# Designing a minibinder for an Archangium methyltransferase

The target is a methyltransferase from Archangium, or possibly one domain of it.

Target sequence: MHPLISAGVFYYLEKQAVEDTLRKIASTARGSVVAFDYFTTESLESRALYWRMARAGTRASGEPLKFGIDSRPPVSERLAGLLLSCGLSPGEHRVLGQETEGKRAWGGFAIAVVE

Starting binder sequence: ESEFYEELYKEFLEFLREYLEKHGRKRAYPPYIDKKTGENVVFRLDLKDGKFEIEKYEEKKDAKIELPGNDFNVPTKEFKSEEEYIKELLSILN

A model of the two together, with the target as the first chain:
């Protein structure tokens, strides 16, 4: 039985901690997976009212959002690069937002696999 | 806004359900942090006969799952209690 982890914590961690987490998962049994959500650097850097409220509402403890996936299109290649650099194979991926007409993704849902 | 995170959570769980069903995976370990005690609680979620069932994770009987620095295990929305978390998770997945 391969564990599947649902994690909504990456955007509260420093980049090194995210990478350390992913590398730790990569050392588990082959066929293990992690499912996670993420925000992009576009959403973390946004000054739009909606994103300011979203960022404020994600922390009961008051901690800021610290980590985002590079939003340069296509974000799927940015995410895959991070996962591969940590020893994980990218799986299913759903981009949130649009990457057309100069727009950039604001987040996503991803699967990463231990091979 | 809480509406944003409620919808994001629902969409993420639907993504997870689709993945589990497509790949025939029957078990996941969704996490929860009890706001009253600060305790990390991990659940074992099982798909049996097309329906998800949940129970608490027991390290001696289940796969070890660790995240670094994890006094944080924050889902995309906050829950008032373990009971509320379980209820909503199963409502979305079933």
């Amino acid at each position: 039985m391969h564990p599947l982890i649902s994690a909504g914590v990456f955007y509260y961690l420093e980049k090194q901690a995210v990478e350390d987490t992913l590398r730790k998962i990569a050392s588990t049994a082959r066929g293990s997976v992690v499912a996670f959500d993420y925000f992009t650097t576009e959403s973390l850097e946004s000054r739009a009212l909606y994103w300011r409220m979203a960022r404020a509402g994600t922390r009961a403890s008051g901690e800021p959002l610290k980590f985002g996936i590079d939003s340069r299109p296509p974000v799927s290649e940015r995410l895959a690069g991070l996962l591969l650099s940590c020893g994980l194979s990218p799986g299913e991926h759903r981009v949130l937002g649009q990457e057309t007409e100069g727009k950039r993704a604001w987040g996503g849902f991803a699967i990463a696999v231990v091979e | 806004e809480s509406e944003f995170y409620e919808e994001l959570y629902k969409e993420f769980l639907e993504f997870l359900r689709e993945y589990l069903e497509k790949h025939g995976r029957k078990r996941a370990y969704p996490p929860y942090i009890d706001k009253k005690t600060g305790e990390n609680v991990v659940f074992r979620l099982d798909l049996k006969d097309g329906k998800f069932e949940i129970e608490k994770y027991e390290e001696k009987k289940d796969a070890k799952i660790e995240l670094p620095g994890n006094d944080f295990n924050v889902p995309t929305k906050e829950f008032k209690s373990e009971e509320e978390y379980i209820k909503e998770l199963l409502s979305i997945l079933n």

All structures and outcomes here are computed predictions, plausible but untested by experiment.

## The first helix and first strand

What does Y5T, early in the binder's first helix, do?

Prediction: The variant scores about level with the parent, the best design so far, and is not kept. Binder Tyr5 rests against target Thr58, whereas the smaller threonine finds no lasting partner. The pose shifts and neighbouring binder residues make new contacts, which may offset the loss.

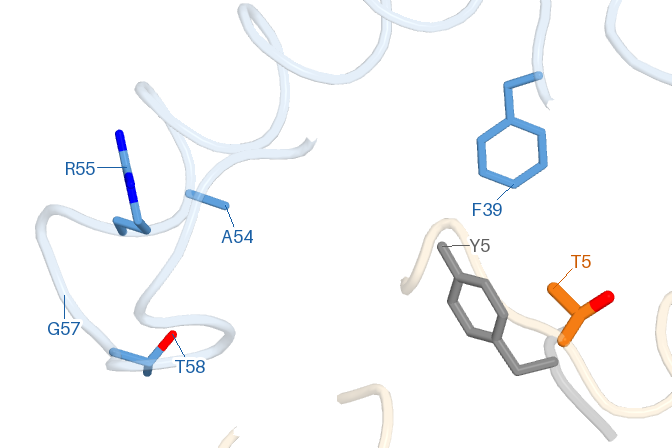
Y5T, with the old side chain in gray, the new one in orange, and target residues including Phe39 and Thr58 in blue. In every panel, a dashed line is a polar contact in that particular model; a bond that most other predictions lack is treated as absent in the text.

What happens when F12Q and F15P are combined in the middle of that helix?

Prediction: The variant scores far below the parent. Binder Phe12 lies against target Ala35, Phe36 and Phe109, while binder Phe15 covers target Glu92, Arg94, Phe109, Ala110 and Ile111. The variant cannot be placed reliably. Losing both rings probably strips away nonpolar packing, and proline may also distort the helix.

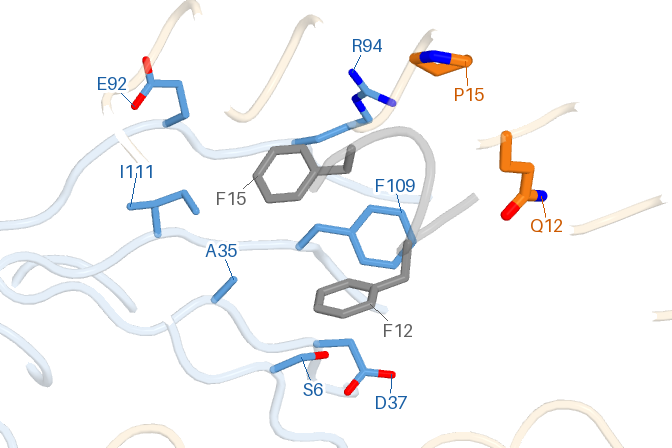
F12Q and F15P, overlaid on the parent's pose, with target Ala35, Phe109 and Ile111.

How does R27Y, in the first strand, fare?

Prediction: It underperforms in silico. Binder Arg27 only grazes target His2 and Leu4, and tyrosine grazes His2 alone. These faint contacts do not explain the decline.

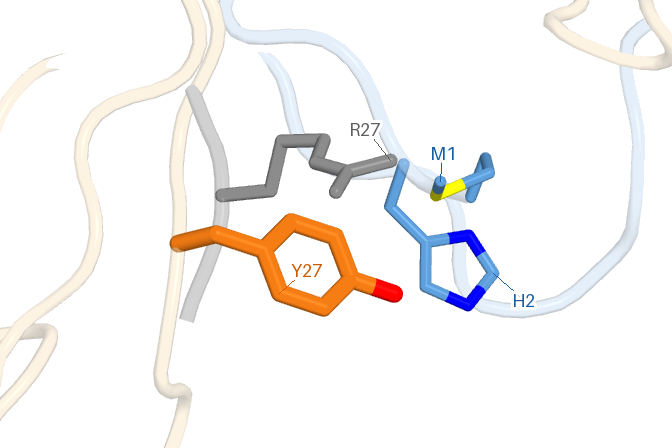
R27Y beside target Met1 and His2.

What follows from pairing F15L in the helix with F72L in a loop?

Prediction: The modelled interface deteriorates sharply, leaving no dependable pose. Binder Phe15 spans a broad patch, whereas binder Phe72 merely brushes target Val9. Leucine may be too small to replace the ring at position 15, although the two effects cannot be separated.

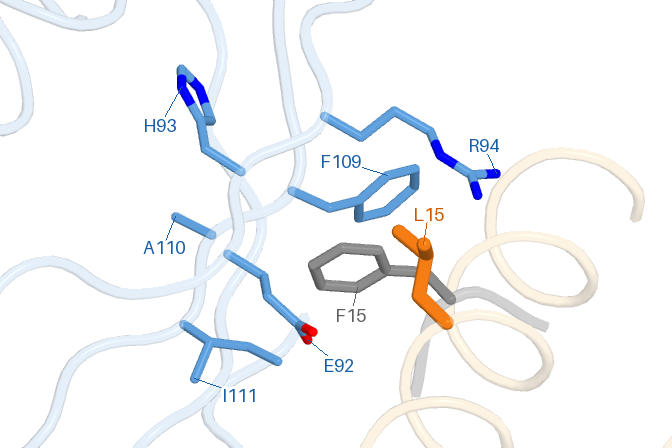
F15L among target Glu92, Arg94, Phe109 and Ile111.

What do the helix replacements F12H and L16Y do together?

Prediction: This pair scores far below the parent, and its placement is uncertain. Histidine brings polarity to the patch around target Ala35 and Phe109. Tyrosine adds bulk where binder Leu16 meets target Leu4. Either could disturb the fit.

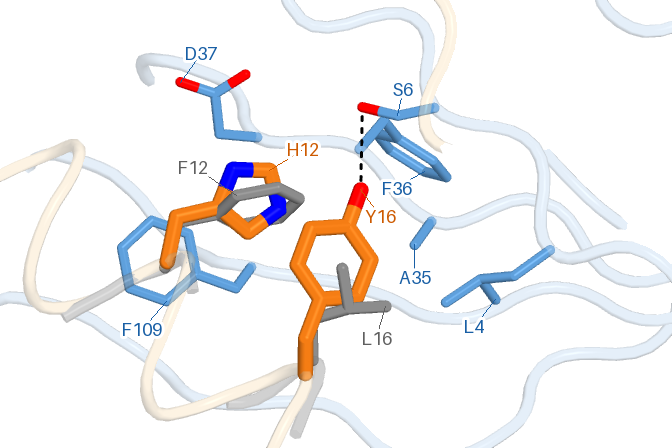
F12H and L16Y with target Leu4, Ala35, Phe36 and Phe109.

What is the effect of P31N in the first strand?

Prediction: The modelled interface improves, and this variant becomes the parent. Binder Pro31 sits against target Ser6, while Asn31 forms a backbone-to-backbone hydrogen bond with it. Unlike proline, asparagine has a backbone NH to donate, which may help the chains pair. The pose also shifts: binder Lys35 gains a salt bridge to target Glu63, and binder Arg25 leaves target Gly31 and Val33.

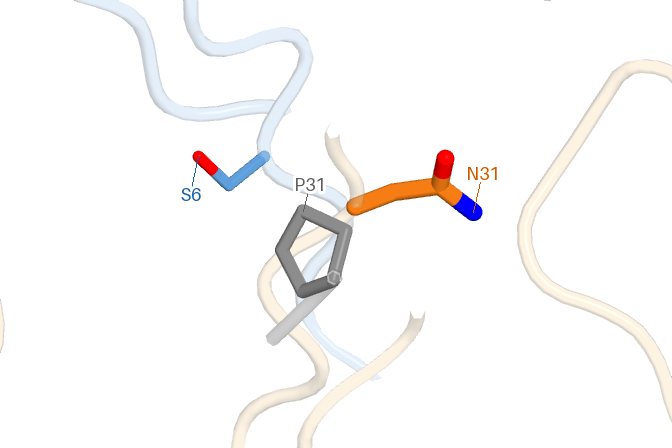
P31N next to target Ser6.

## The helix face and its borders

How does the new parent respond to L16R in the first helix?

Prediction: The variant underperforms badly in silico. Binder Leu16 has only light contact with target Leu4 and Ala35, yet with arginine no reliable pose emerges. A long, charged side chain may fit poorly in these nonpolar surroundings or upset the binder's own fold.

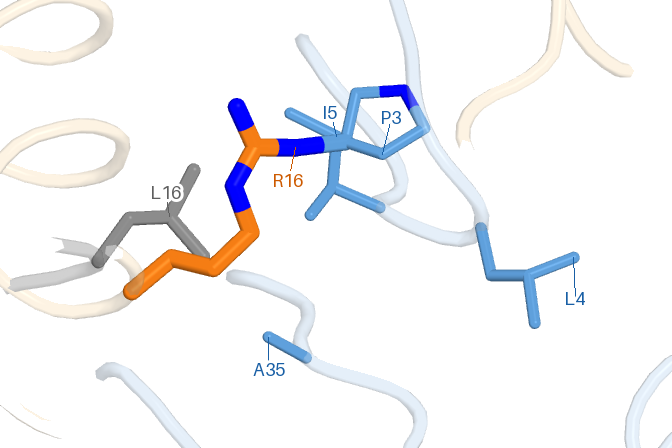
L16R near target Pro3, Leu4, Ile5 and Ala35.

What does K22N change near the end of the helix?

Prediction: The outcome is essentially unchanged, and the parent stays. Binder Lys22 loses its salt bridge to target Glu92, and the bridge from binder Glu18 to target Arg94 also goes. These charge pairs seem to contribute little, perhaps because water competes for them.

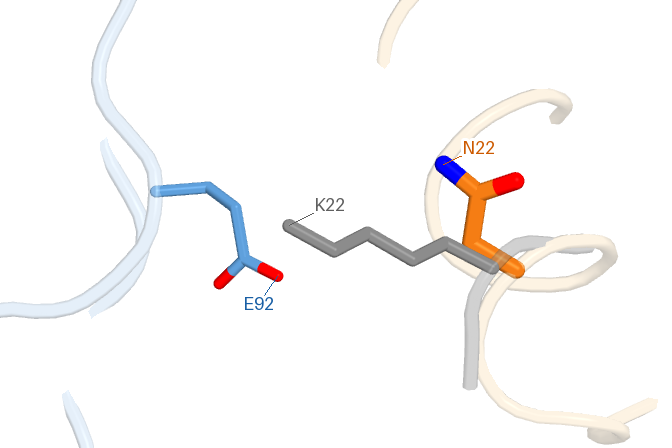
K22N beside target Glu92.

What does F15V do on its own?

Prediction: It scores far below the parent. Of the patch that binder Phe15 covers, from target Glu92 across to Ile111, valine reaches only Phe109. This single replacement suggests that being nonpolar is insufficient here and that the ring's reach matters. Valine is also less suited to a helix.

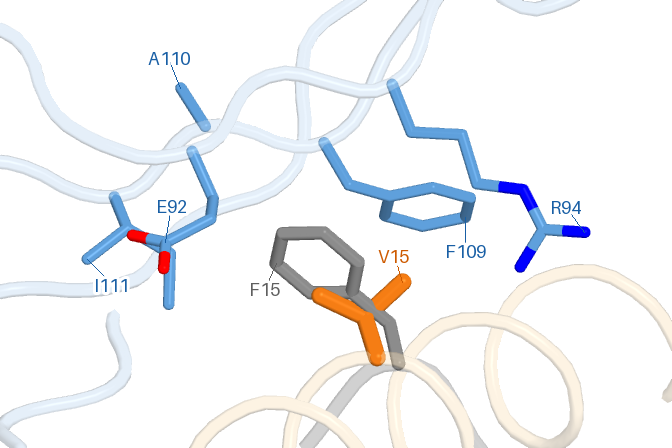
F15V with target Glu92, Arg94, Phe109, Ala110 and Ile111.

How do F4N and F15R, both in the first helix, fare together?

Prediction: The modelled interface deteriorates severely. Binder Phe4 normally lies against target Phe39 and Trp106, so two aromatic contacts are exchanged at once for polar or charged side chains. The variant has no trustworthy pose, plausibly because so much nonpolar packing disappears.

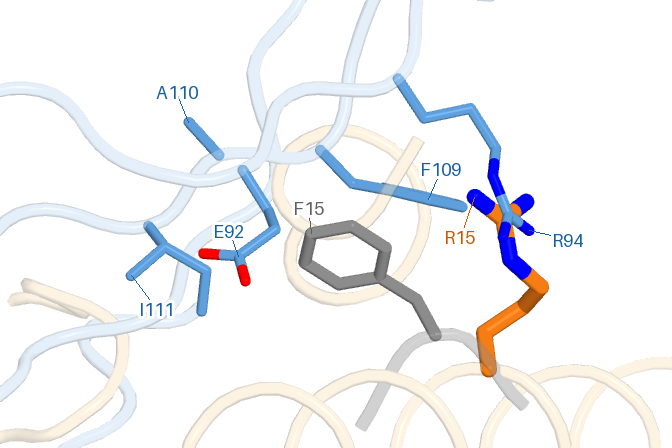
F15R, overlaid on the parent's pose, with target Glu92, Arg94 and Phe109.

What comes of F12L in the helix with R27F in the strand?

Prediction: The variant scores below the parent. At binder position 12, leucine keeps target Phe109 but loses Ala35 and Phe36. At position 27, phenylalanine gives up arginine's faint contact with target Leu4. Reduced coverage at 12 is a plausible cause, but the earlier aromatic replacement at 27 is unfavorable by itself, so both may contribute.

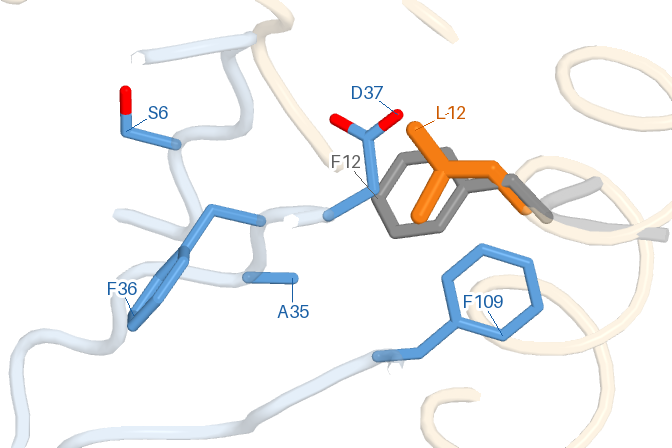
F12L with target Ala35, Phe36 and Phe109.

What about K22L in the helix together with P30K in the strand?

Prediction: The pair underperforms in silico. Binder Leu22 cannot form the salt bridge to target Glu92. Binder Lys30 touches and hydrogen-bonds to target Ser6, which proline only skims, and binder Tyr29 gains a backbone bond there too. Since the bridge appears dispensable in K22N, these contacts leave the decline unexplained.

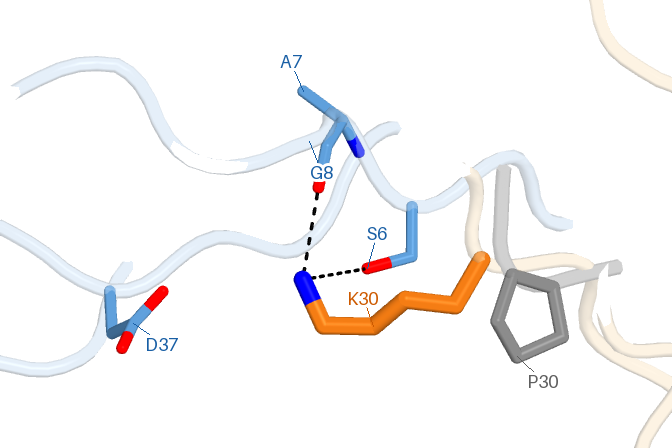
P30K near target Ser6, Ala7, Gly8 and Asp37.

What happens with Y19R and K22H, late in the helix?

Prediction: The result scores far below the parent. Binder Tyr19 contacts target Leu4, Val33, Glu92 and Ile111. Arginine keeps the last two and forms a salt bridge with Glu92, but its positive charge lies close to target Arg94. Binder His22 scarcely reaches Glu92. Lost nonpolar contact and charge repulsion may outweigh the new bridge.

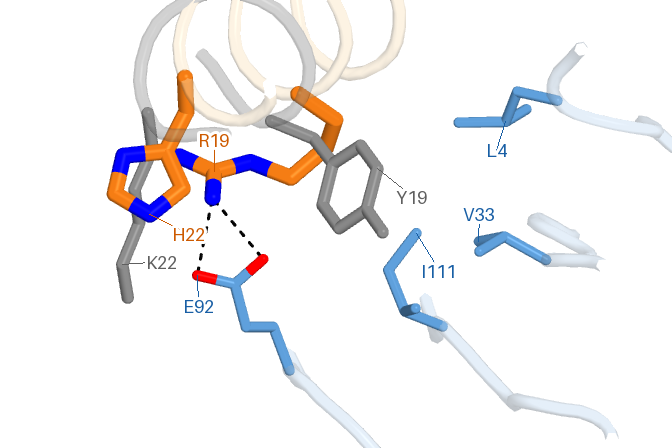
Y19R and K22H with target Leu4, Val33, Glu92 and Ile111.

## The chain ends, strands and loops

How does Y5I in the helix combine with N31S in the strand?

Prediction: The modelled interface holds about steady, and neither replacement is kept. Binder residue 5 trades target Phe39 for Met53 and Ala56, while binder Ser31 lacks the backbone bond to target Ser6. The effects may cancel, or both may be small.

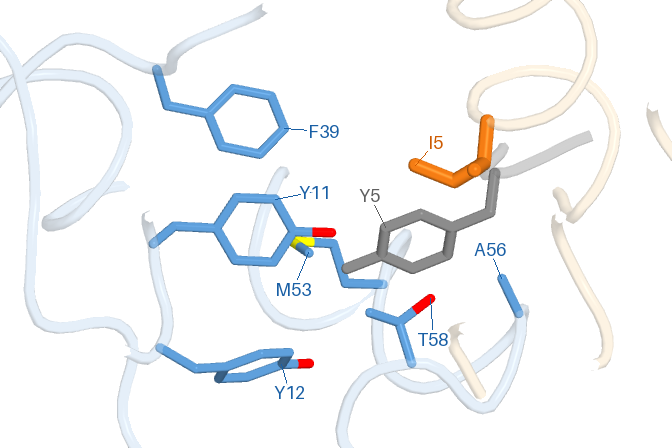
Y5I among target Phe39, Met53 and Ala56.

What does E1N do at the binder's N-terminus?

Prediction: It scores on a par with the parent, which is retained. Binder Glu1 brushes target Gly57, and asparagine brushes target Ala56, as suits a peripheral position. The salt bridge from binder Lys35 to target Glu63 disappears at no evident cost.

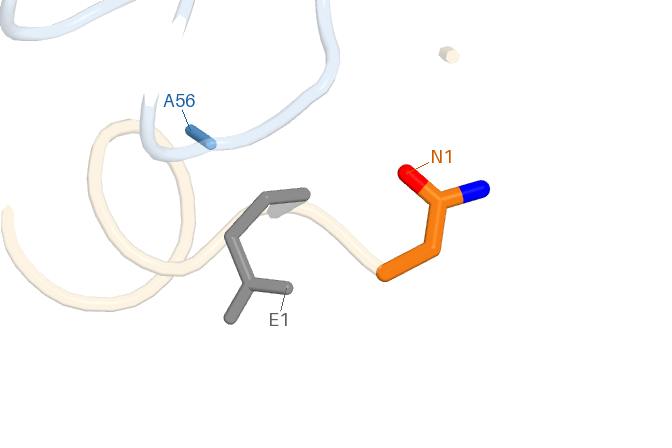
E1N near target Ala56, with the parent overlaid on the variant's pose.

What if Y19R is paired with N94L at the C-terminus?

Prediction: The modelled interface deteriorates. Binder Arg19 again bridges to target Glu92 while losing target Leu4 and Val33. Binder Leu94 makes a backbone hydrogen bond to target Thr58, replacing slight contacts with target Tyr12 and Ser61. Both Arg19 variants fall short, which suggests a preference for tyrosine, though neither tests it alone.

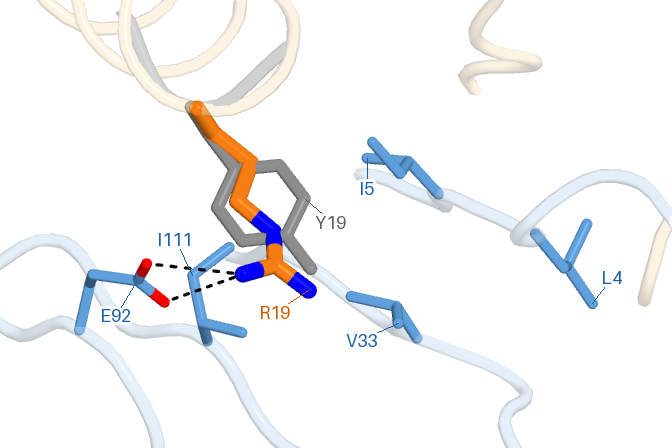
Y19R with target Leu4, Val33, Glu92 and Ile111.

What results from Y5Q in the helix and P30S in the strand?

Prediction: The variant outperforms the parent in silico, and both replacements carry forward. Binder residue 5 moves from target Phe39 to Met53. Binder Ser30 settles against target Ile5, replacing proline's light touch on target Ser6. In the shifted pose, binder Phe12 also reaches Ile5, and binder Ala28 meets target Pro3. Removing proline may let the strand follow the target's N-terminal segment more closely, but the credit cannot be divided.

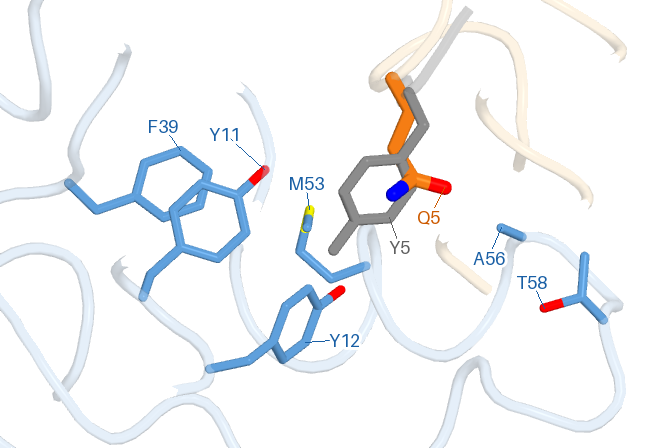
Y5Q among target Phe39, Met53 and Ala56.

How do E39D and L45F fare in the second strand?

Prediction: Together they score below the parent. Binder position 39 has no lasting target contact with either side chain. Binder Leu45 touches target Ile5, but phenylalanine does not, and as the pose moves, binder Phe12 and Leu16 lose Ile5 too. The larger ring may disrupt the nonpolar cluster around that residue.

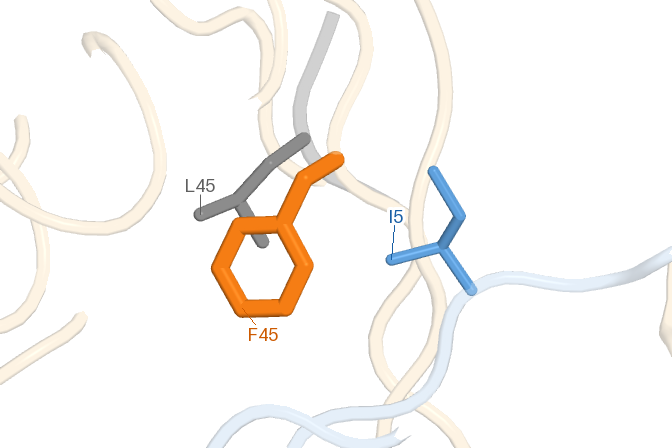
L45F beside target Ile5.

What do E1S at the N-terminus and R25E in the loop after the first helix do?

Prediction: The variant scores above the parent and replaces it. Binder Ser1 drops glutamate's marginal contacts. Binder Glu25, like arginine, hydrogen-bonds to the backbone of target Met1, but no longer rests on target Pro3. Binder Tyr19 now meets Pro3, and binder Arg27 gains a backbone hydrogen bond to target His2. A closer fit to the target's N-terminus may explain the gain, though neither replacement is isolated.

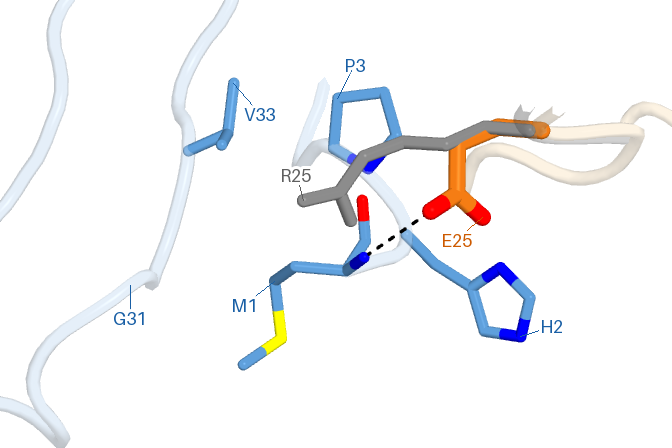
R25E with target Met1, His2 and Pro3.

## The whole interface

The best design carries E1S, Y5Q, R25E, P30S and P31N. It scores far above the starting binder, and its interface is predicted with confidence.

Final binder sequence: SSEFQEELYKEFLEFLREYLEKHGEKRAYSNYIDKKTGENVVFRLDLKDGKFEIEKYEEKKDAKIELPGNDFNVPTKEFKSEEEYIKELLSILN

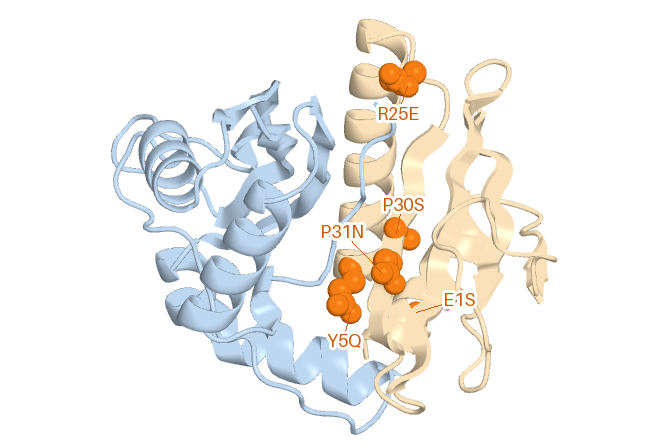
The final complex, with the target in pale blue, the binder in pale orange, and side chains that differ from the start as orange spheres.

The predictions favor a binder helix with a broad aromatic and nonpolar face. Binder Phe4 and Leu8 cover target Phe39 and Trp106, and binder Phe12 meets target Ile5, Ala35, Phe36 and Phe109. Binder Phe15 spans target Glu92 to Arg94 and Phe109 to Ile111, while binder Tyr19 reaches target Pro3, Val33 and Ile111. Single replacements most directly support a large ring at 15 and a nonpolar side chain such as leucine at 16. The case for rings at 4, 12 and 19 rests on combined replacements.

They also favor a first strand that runs alongside the target's N-terminal segment, with small polar residues in place of proline at binder positions 30 and 31. In the final model, binder Tyr29 makes backbone bonds with target Pro3 and Ile5, and binder Leu16, Ala28, Ser30 and Leu45 surround that isoleucine. Binder positions 1, 5 and 22 appear more tolerant of change.

The modelled results argue against shrinking the central aromatic residues, putting charge on the helix's nonpolar face, or adding rings at binder position 27 and probably 45. An extra salt bridge or hydrogen bond does not reliably make up for lost nonpolar packing.